Nanobody design against a T9SS type A sorting domain-containing protein

Target sequence, from a Rhodothermaceae bacterium: MKIQFRLRSPTGSEETPENGKTDLLGNYPNPFTDATVISYQVGRPSHIVLEVFNTLGQSVRTLADHHHPAGKHTTILNADGLSTGTNSYRLTGDEIAKRTLQYLGK

Starting nanobody sequence: EVQLVESGGGLVQPGGSLRLSCAASGYTSSILANGWYRQAPGKGREFVAAITDSGQTGYADSVKGRFTISRDNSKNTVYLQMNSLRAEDTAVYYCAADIDGPDGRWYWGQGTQVTVSS

A model of the two together, with the target as the first chain:
Amino acid sequence: MKIQFRLRSPTGSEETPENGKTDLLGNYPNPFTDATVISYQVGRPSHIVLEVFNTLGQSVRTLADHHHPAGKHTTILNADGLSTGTNSYRLTGDEIAKRTLQYLGK
Amino acid sequence: EVQLVESGGGLVQPGGSLRLSCAASGYTSSILANGWYRQAPGKGREFVAAITDSGQTGYADSVKGRFTISRDNSKNTVYLQMNSLRAEDTAVYYCAADIDGPDGRWYWGQGTQVTVSS
Repeated sequence: MKIQFRLRSPTGSEETPENGKTDLLGNYPNPFTDATVISYQVGRPSHIVLEVFNTLGQSVRTLADHHHPAGKHTTILNADGLSTGTNSYRLTGDEIAKRTLQYLGK
Repeated sequence: EVQLVESGGGLVQPGGSLRLSCAASGYTSSILANGWYRQAPGKGREFVAAITDSGQTGYADSVKGRFTISRDNSKNTVYLQMNSLRAEDTAVYYCAADIDGPDGRWYWGQGTQVTVSS
């Protein structure tokens, strides 16, 4: 078989044509007390790391650390172990994006 | 556009159970997460539970162990099983959906009343 012949992906897409760039879309609710839903875009199939940092800049949670297909994704951040106040979260993939979130405390 | 309709609310005694349903219609293939929120008289709307399209769940601390969110994709329906109900669970319960779109906007149902009283 000749190697210059590239078969289409089993998913049937160019992996990224209808998707925006890898980025964080935000979290809801914000501010929050118990849990919040984080939404993010993956521009093309890639390994995604999504981490949460406390108010001191320490990594306290990893919400994703695996391969993602292109498209929009959601995950839930539970407040257990977070500091009251402004925390941050970072998406690392083919792009890097960072946002803050407001945890109101209990 | 997505339309969300809650049902299953009512009057129940403390310690009782109810199952809320949220039927989604319209462009439901774009729903990435569903949630339940509640609002008691004179209070703001508070988070109760959420479920993602991958099945991850999260709960308010006040309902953990008593409430269970679930999703039946074949029926485009999200459920909230509420057990061991207490007077403080009295509220209007709203279902919500995070729709695949440019800004991650959430859509809401009109709500269903849950009243827990002896």

The site lay across several target strands and neighboring loops. In the nanobody's CDR1, L32 and A33 rested on target T74, while T52 and Q56 of CDR2 covered the target stretch from T74 to I76. CDR3 made polar contacts with target S39 and K72 and laid W106 against target Y28 and V37. The framework also took part, meeting target Y28, P29, D34 and A35.

All structures and outcomes here are a model's predictions, plausible but untested by experiment. Numbering runs sequentially along each chain rather than by an antibody scheme, and residues belong to the nanobody unless marked as the target's. Each mutant was built on, and compared with, the best design so far, called the working design.

Mutant 1. A33G in CDR1 and Y59W in CDR2 together underperformed the starting design by a wide margin in silico. A33 had rested on target T74, and Y59 had grazed target D34 and N78. The mutant could not be placed reliably, so the lost methyl group, the larger ring or both may have been responsible.

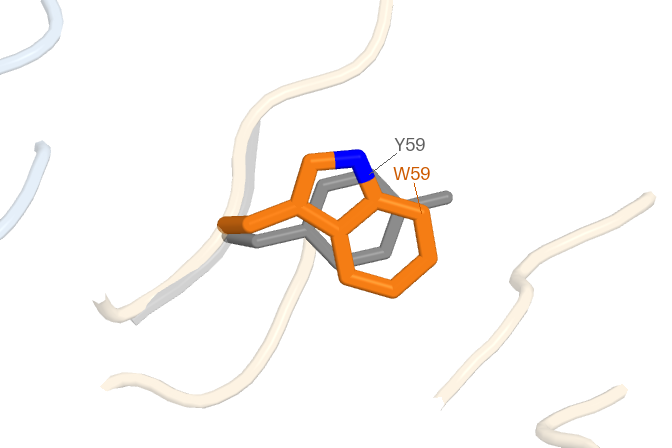
The Y59W swap, with the old side chain in gray and the new in orange; target residues, blue in other close-ups, are too distant to be drawn. Dashes in these pictures mark polar contacts in a single prediction; the text goes by what most predictions agree on, which may be fewer bonds.

Mutant 2. I51M, in CDR2, roughly matched the working design in silico and was not kept. Isoleucine and methionine both only brushed target I76, so a flexible hydrophobic side chain seemed to serve as well as a branched one at this marginal contact.

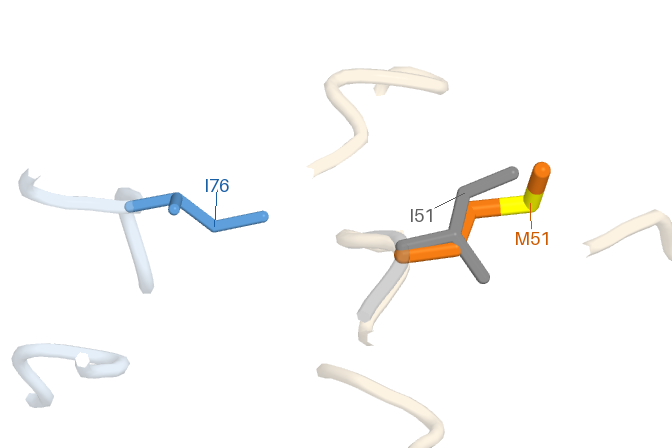
The I51M swap beside target I76.

Mutant 3. The CDR2 swap T52I made no appreciable difference in silico, and threonine stayed. Isoleucine preserved the packing against target T74, T75 and I76 and also reached target V37. Both side chains branch at the beta carbon, which suggested that threonine's shape mattered more than its hydroxyl.

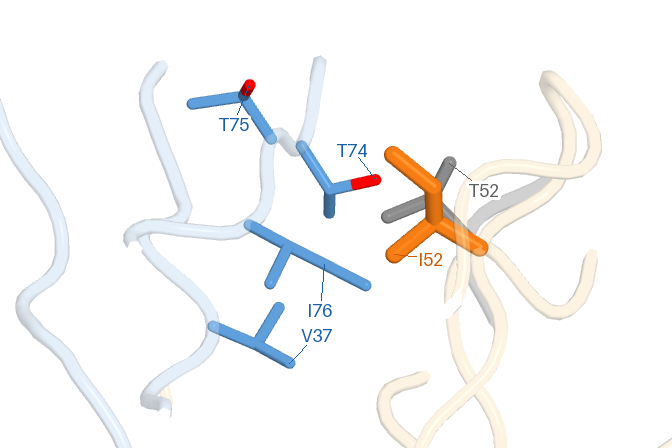
The T52I swap with target V37, T74, T75 and I76.

Mutant 4. With W106V in CDR3, the nanobody underperformed in silico. Tryptophan had lain against target Y28 and V37, and no dependable binding arrangement emerged without it. Valine was probably too small to replace the broad ring on this aromatic and aliphatic patch.

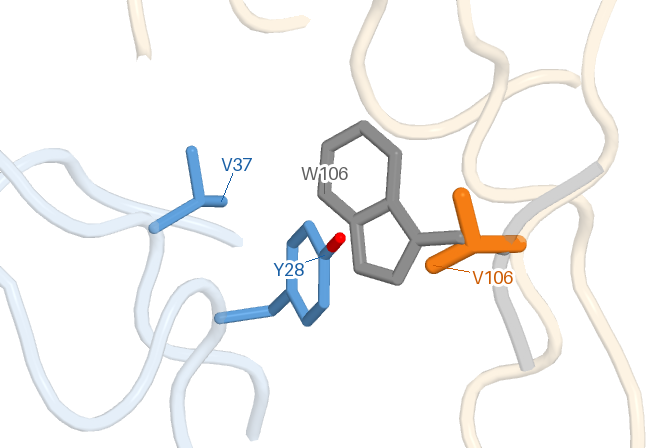
The W106V swap, laid onto the earlier design's pose, with target Y28 and V37.

Mutant 5. Combining A50I and D53S, both in CDR2, gave a mutant that greatly underperformed in silico. A50 had made glancing contact with target V37 and I76, as had D53 with target T74. The new complex was too uncertain to interpret. Crowding by isoleucine and loss of the aspartate's charge were both possible causes.

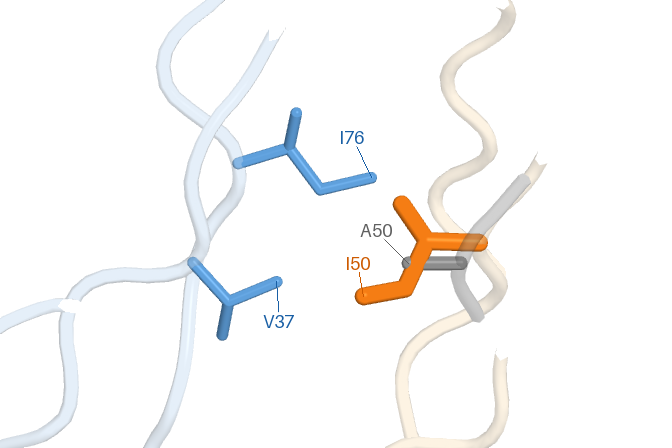
The A50I swap near target V37 and I76.

Mutant 6. I51Y, in CDR2, underperformed the working design in silico. Isoleucine had only skimmed target I76, yet the mutant had no trustworthy placement. Since methionine had been tolerated, the rigid aromatic ring may have disturbed the nanobody's own packing beneath CDR2.

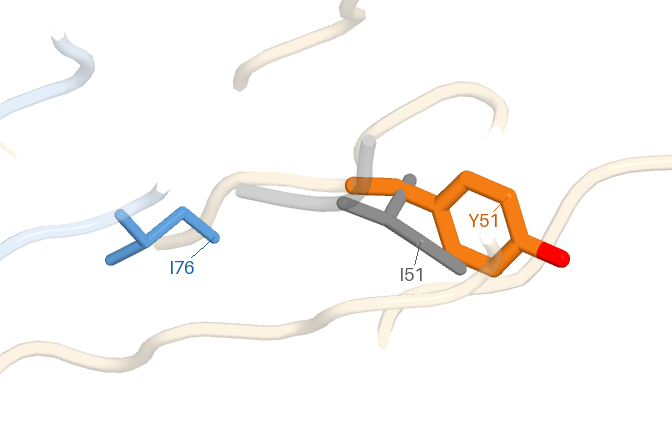
The I51Y swap beside target I76.

Mutant 7. G58F added a large ring to CDR2 and underperformed heavily in silico. Glycine had sat just within reach of target I76 and N78. The model found no convincing complex with phenylalanine there, perhaps because the ring needed more room than the interface offered.

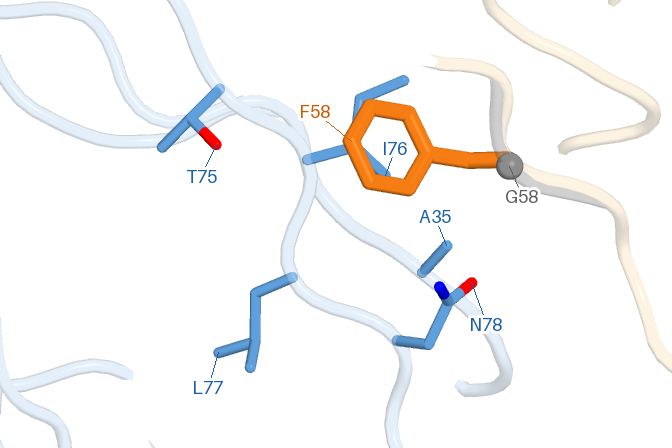
The G58F swap, laid onto the earlier design's pose, with target A35, T75, I76, L77 and N78.

Mutant 8. At the same position, G58I also underperformed by a large margin in silico. Glycine's light contact with target I76 and N78 gave way to an uncertain pose. Isoleucine is smaller than phenylalanine, but its branching close to the backbone probably still crowded the target surface.

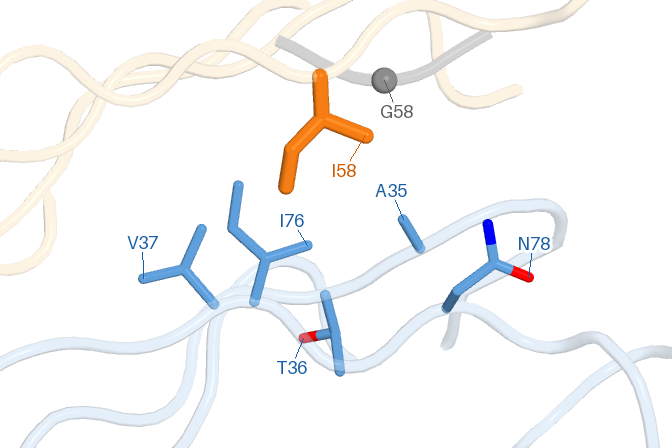
The G58I swap with target A35, T36, V37, I76 and N78.

Mutant 9. In silico, the CDR1 swap A33L severely underperformed the working design. Alanine's methyl group had fitted against target T74, whereas the leucine mutant could not be positioned with confidence. A likely reading was that the longer side chain held CDR1 away from the target strand.

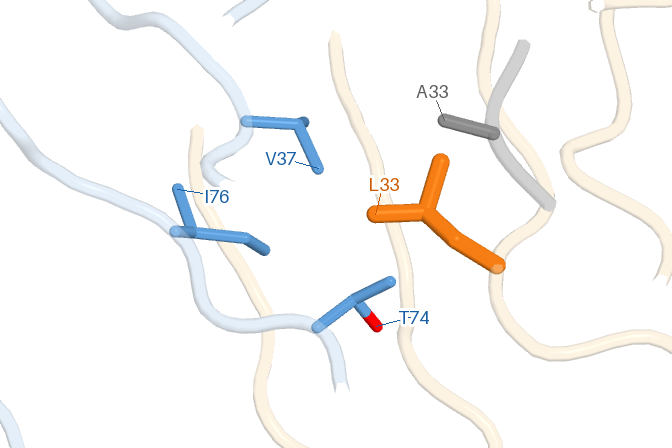
The A33L swap with target V37, T74 and I76.

Mutant 10. L32R, in CDR1, underperformed in silico. Leucine had packed against target K72 and T74, with a backbone hydrogen bond to the latter. The mutant's contacts could not be established, but replacing a hydrophobic side chain with a positive one beside a target lysine may have introduced repulsion.

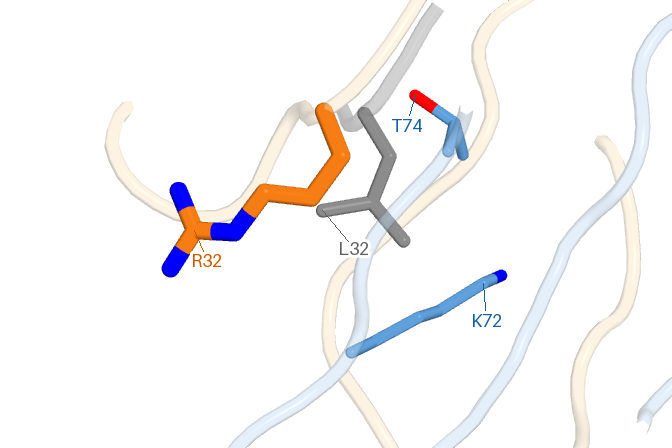
The L32R swap beside target K72 and T74.

Mutant 11. The CDR2 swap T52L underperformed sharply in silico. Threonine had lain across target T74, T75 and I76, and leucine yielded no reliable pose. Its isomer isoleucine had been tolerated, so the difficulty appeared to be shape: leucine branches one carbon farther from the backbone.

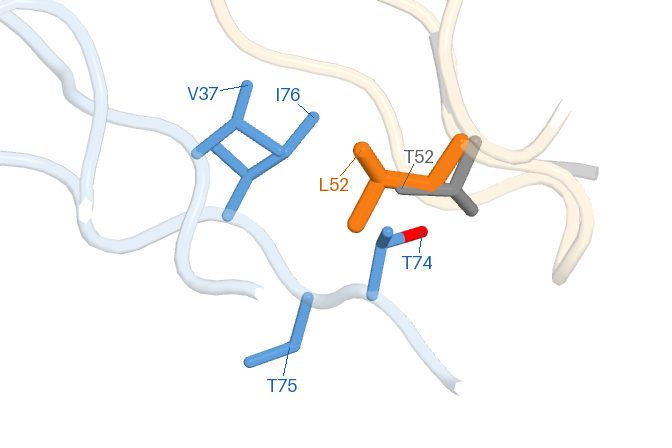
The T52L swap, laid onto the earlier design's pose, with target V37, T74, T75 and I76.

Mutant 12. G58A, in CDR2, outperformed the working design in silico. Where glycine had grazed target I76 and N78, alanine packed against target I76. Elsewhere, F47 gained packing on target D34 as D61 lost it, and T52 no longer packed on target T74. A methyl group apparently filled a gap too shallow for isoleucine or phenylalanine. This mutant became the working design.

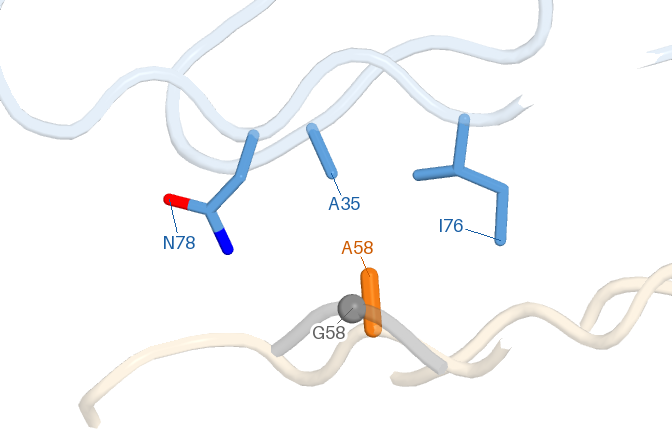
The G58A swap with target A35, I76 and N78.

Mutant 13. T52S, in CDR2, underperformed the new working design in silico. Serine kept threonine's contact with target I76, but the nanobody shifted. D53 gained hydrogen bonding to target T74 and Q56 settled against target T75, while L32 lost its packing on target T74 and Y37 left target Y28 and P29. Together with the isoleucine and leucine results, this suggested that a beta branch at position 52 helped seat the nanobody.

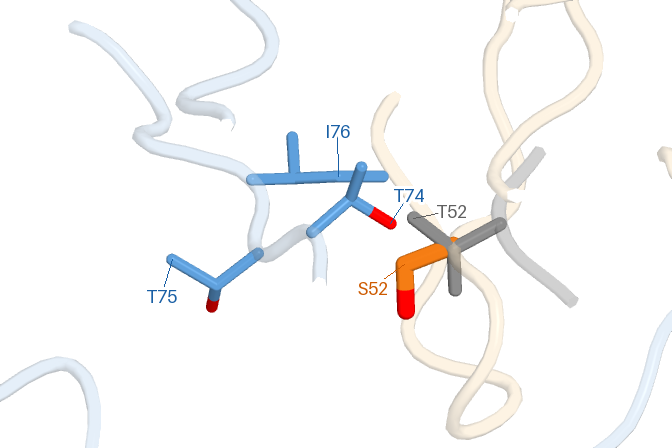
The T52S swap with target T74, T75 and I76.

Mutant 14. With D53N in CDR2, the design greatly underperformed in silico. Aspartate and asparagine each made only faint contact with target T74, so the contacts did not explain the result. The two are nearly the same size, which left charge or hydrogen bonding within the loop as possible reasons.

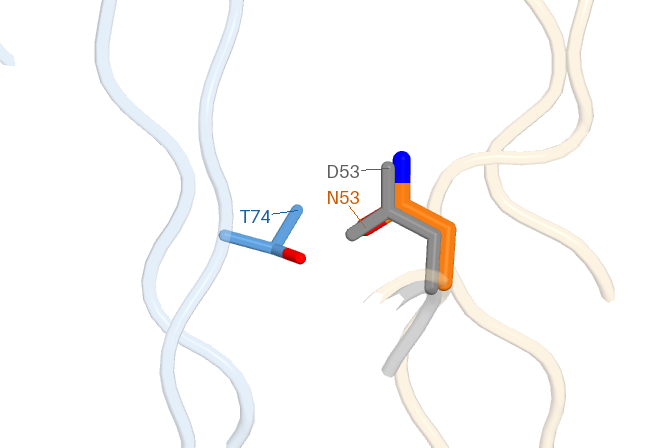
The D53N swap beside target T74.

Mutant 15. The CDR3 swap D98L outperformed the working design by a wide margin in silico. In that design, aspartate had formed a hydrogen bond to target S39 and a salt bridge with target K72; leucine merely brushed target S39 and T74. The pose shifted, however, restoring contacts seen at the start: T52 packed on target T74, D100 formed a salt bridge with target K72, and G101 made a backbone hydrogen bond to that lysine. Removing the charge may have freed the lysine for these partners, or spared the cost of partly burying a carboxylate. D98L was carried forward with G58A.

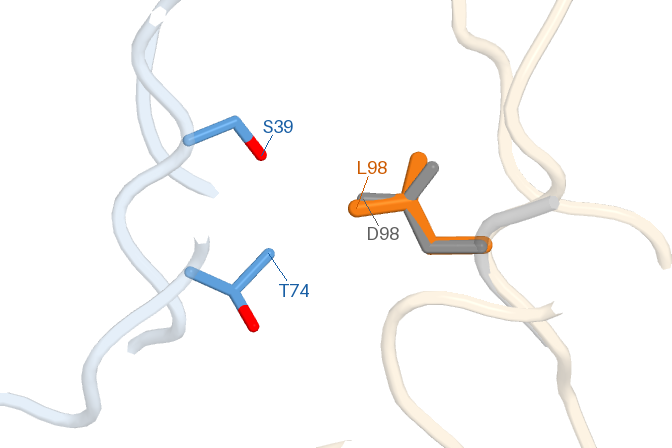
The D98L swap, with the old binder laid onto the new pose, beside target S39 and T74.

Mutant 16. I51W in CDR2, paired with Y107L in CDR3, underperformed heavily in silico. Position 51 lost its slight contact with target I76, and position 107 had no lasting contact before or after. As the nanobody moved, Q56 gained packing on target T75 and D61 lost packing on target K106. The result echoed I51Y and hinted that rings fitted poorly at position 51, although Y107L could also have contributed.

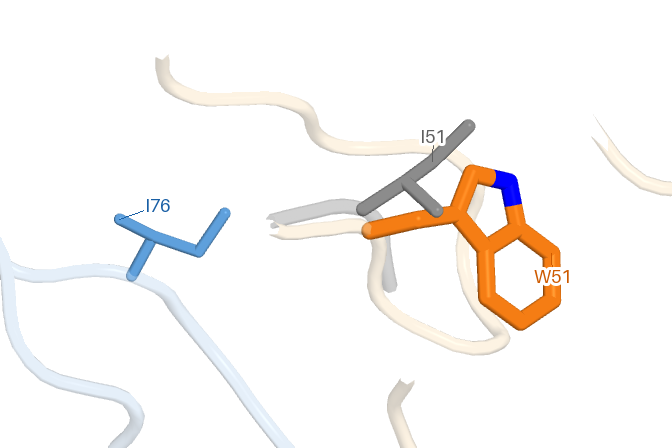
The I51W swap near target I76.

Mutant 17. The mutant carrying L32P in CDR1 and R105Y in CDR3 severely underperformed in silico. L32 had engaged target K72 and T74, while R105 had no regular target partner. No credible complex emerged. Proline restricts the backbone and lacks an amide hydrogen, so it may have upset the backbone hydrogen bond to target T74, but neither swap was tested alone.

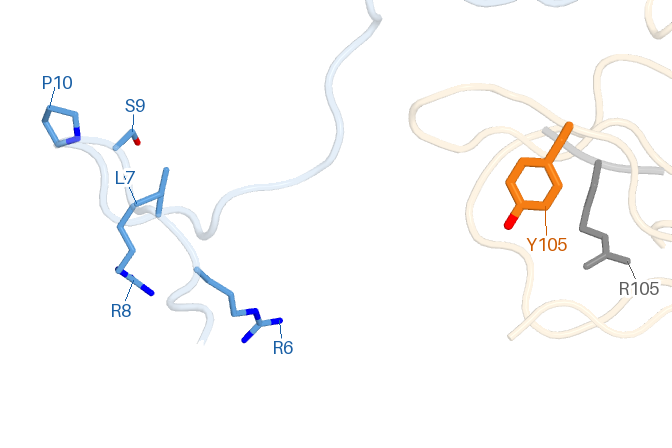
The R105Y swap with target R6, L7, R8, S9 and P10.

Mutant 18. Together, S29G in CDR1 and G101R in CDR3 outperformed the working design in silico. Position 29 made no consistent target contact in either form, and arginine kept glycine's backbone hydrogen bond to target K72. The pose shifted, but no new contact accounted for the gain. Altered loop flexibility was one possibility, though the effects of the swaps could not be separated. Both entered the working design.

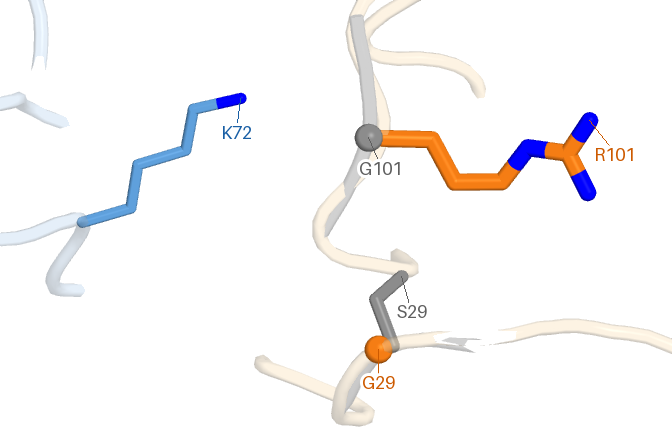
The G101R and S29G swaps with target K72.

Mutant 19. A58K, in CDR2, underperformed by a large margin in silico. Alanine had nestled against target I76, and the lysine mutant could not be placed with any certainty. A long, charged side chain presumably suited neither the narrow space nor its hydrophobic neighbor, and alanine was retained.

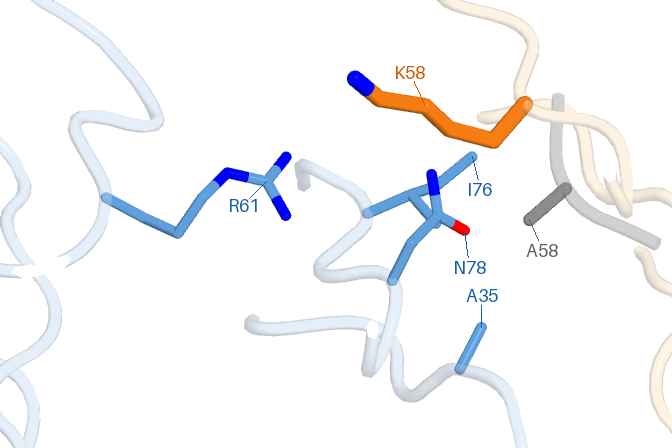
The A58K swap with target A35, R61, I76 and N78.

The best design overall was mutant 18, which carried S29G, G58A, D98L and G101R. It far outperformed the starting nanobody in silico, and its interface was predicted with confidence.

Final sequence: EVQLVESGGGLVQPGGSLRLSCAASGYTGSILANGWYRQAPGKGREFVAAITDSGQTAYADSVKGRFTISRDNSKNTVYLQMNSLRAEDTAVYYCAALIDRPDGRWYWGQGTQVTVSS

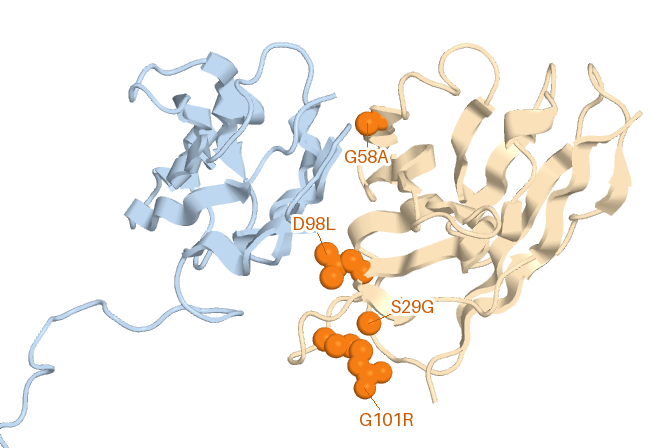
The whole final complex, with the target in pale blue, the nanobody in pale orange and the side chains that differ from the start as orange spheres.

In the predictions, this target favored a binder that fitted closely over its strand from K72 to I76. L32 packed against target K72 and made a backbone hydrogen bond to target T74, while D100 and the backbone contact of R101 also held the lysine. T52, Q56 and A58 gathered around target I76, with Q56 hydrogen bonding to target T75 and the backbone of target I76. Aromatic side chains covered the adjoining surface: W106 on target Y28 and V37, W108 on target Y28, and F47 on target D34 and A35. Salt bridges joined D61 to target K106 and K64 to target D80, although each also lay near like charge.

At the positions varied, the predictions favored alanine at 58, a beta-branched threonine or isoleucine at 52, leucine over aspartate at 98, and retention of L32, A33, D53 and the large ring of W106. G29 and R101 were supported only as a pair. The predictions argued against bulky side chains at 33 and 58, an aromatic ring at 51, and arginine at 32 beside target K72.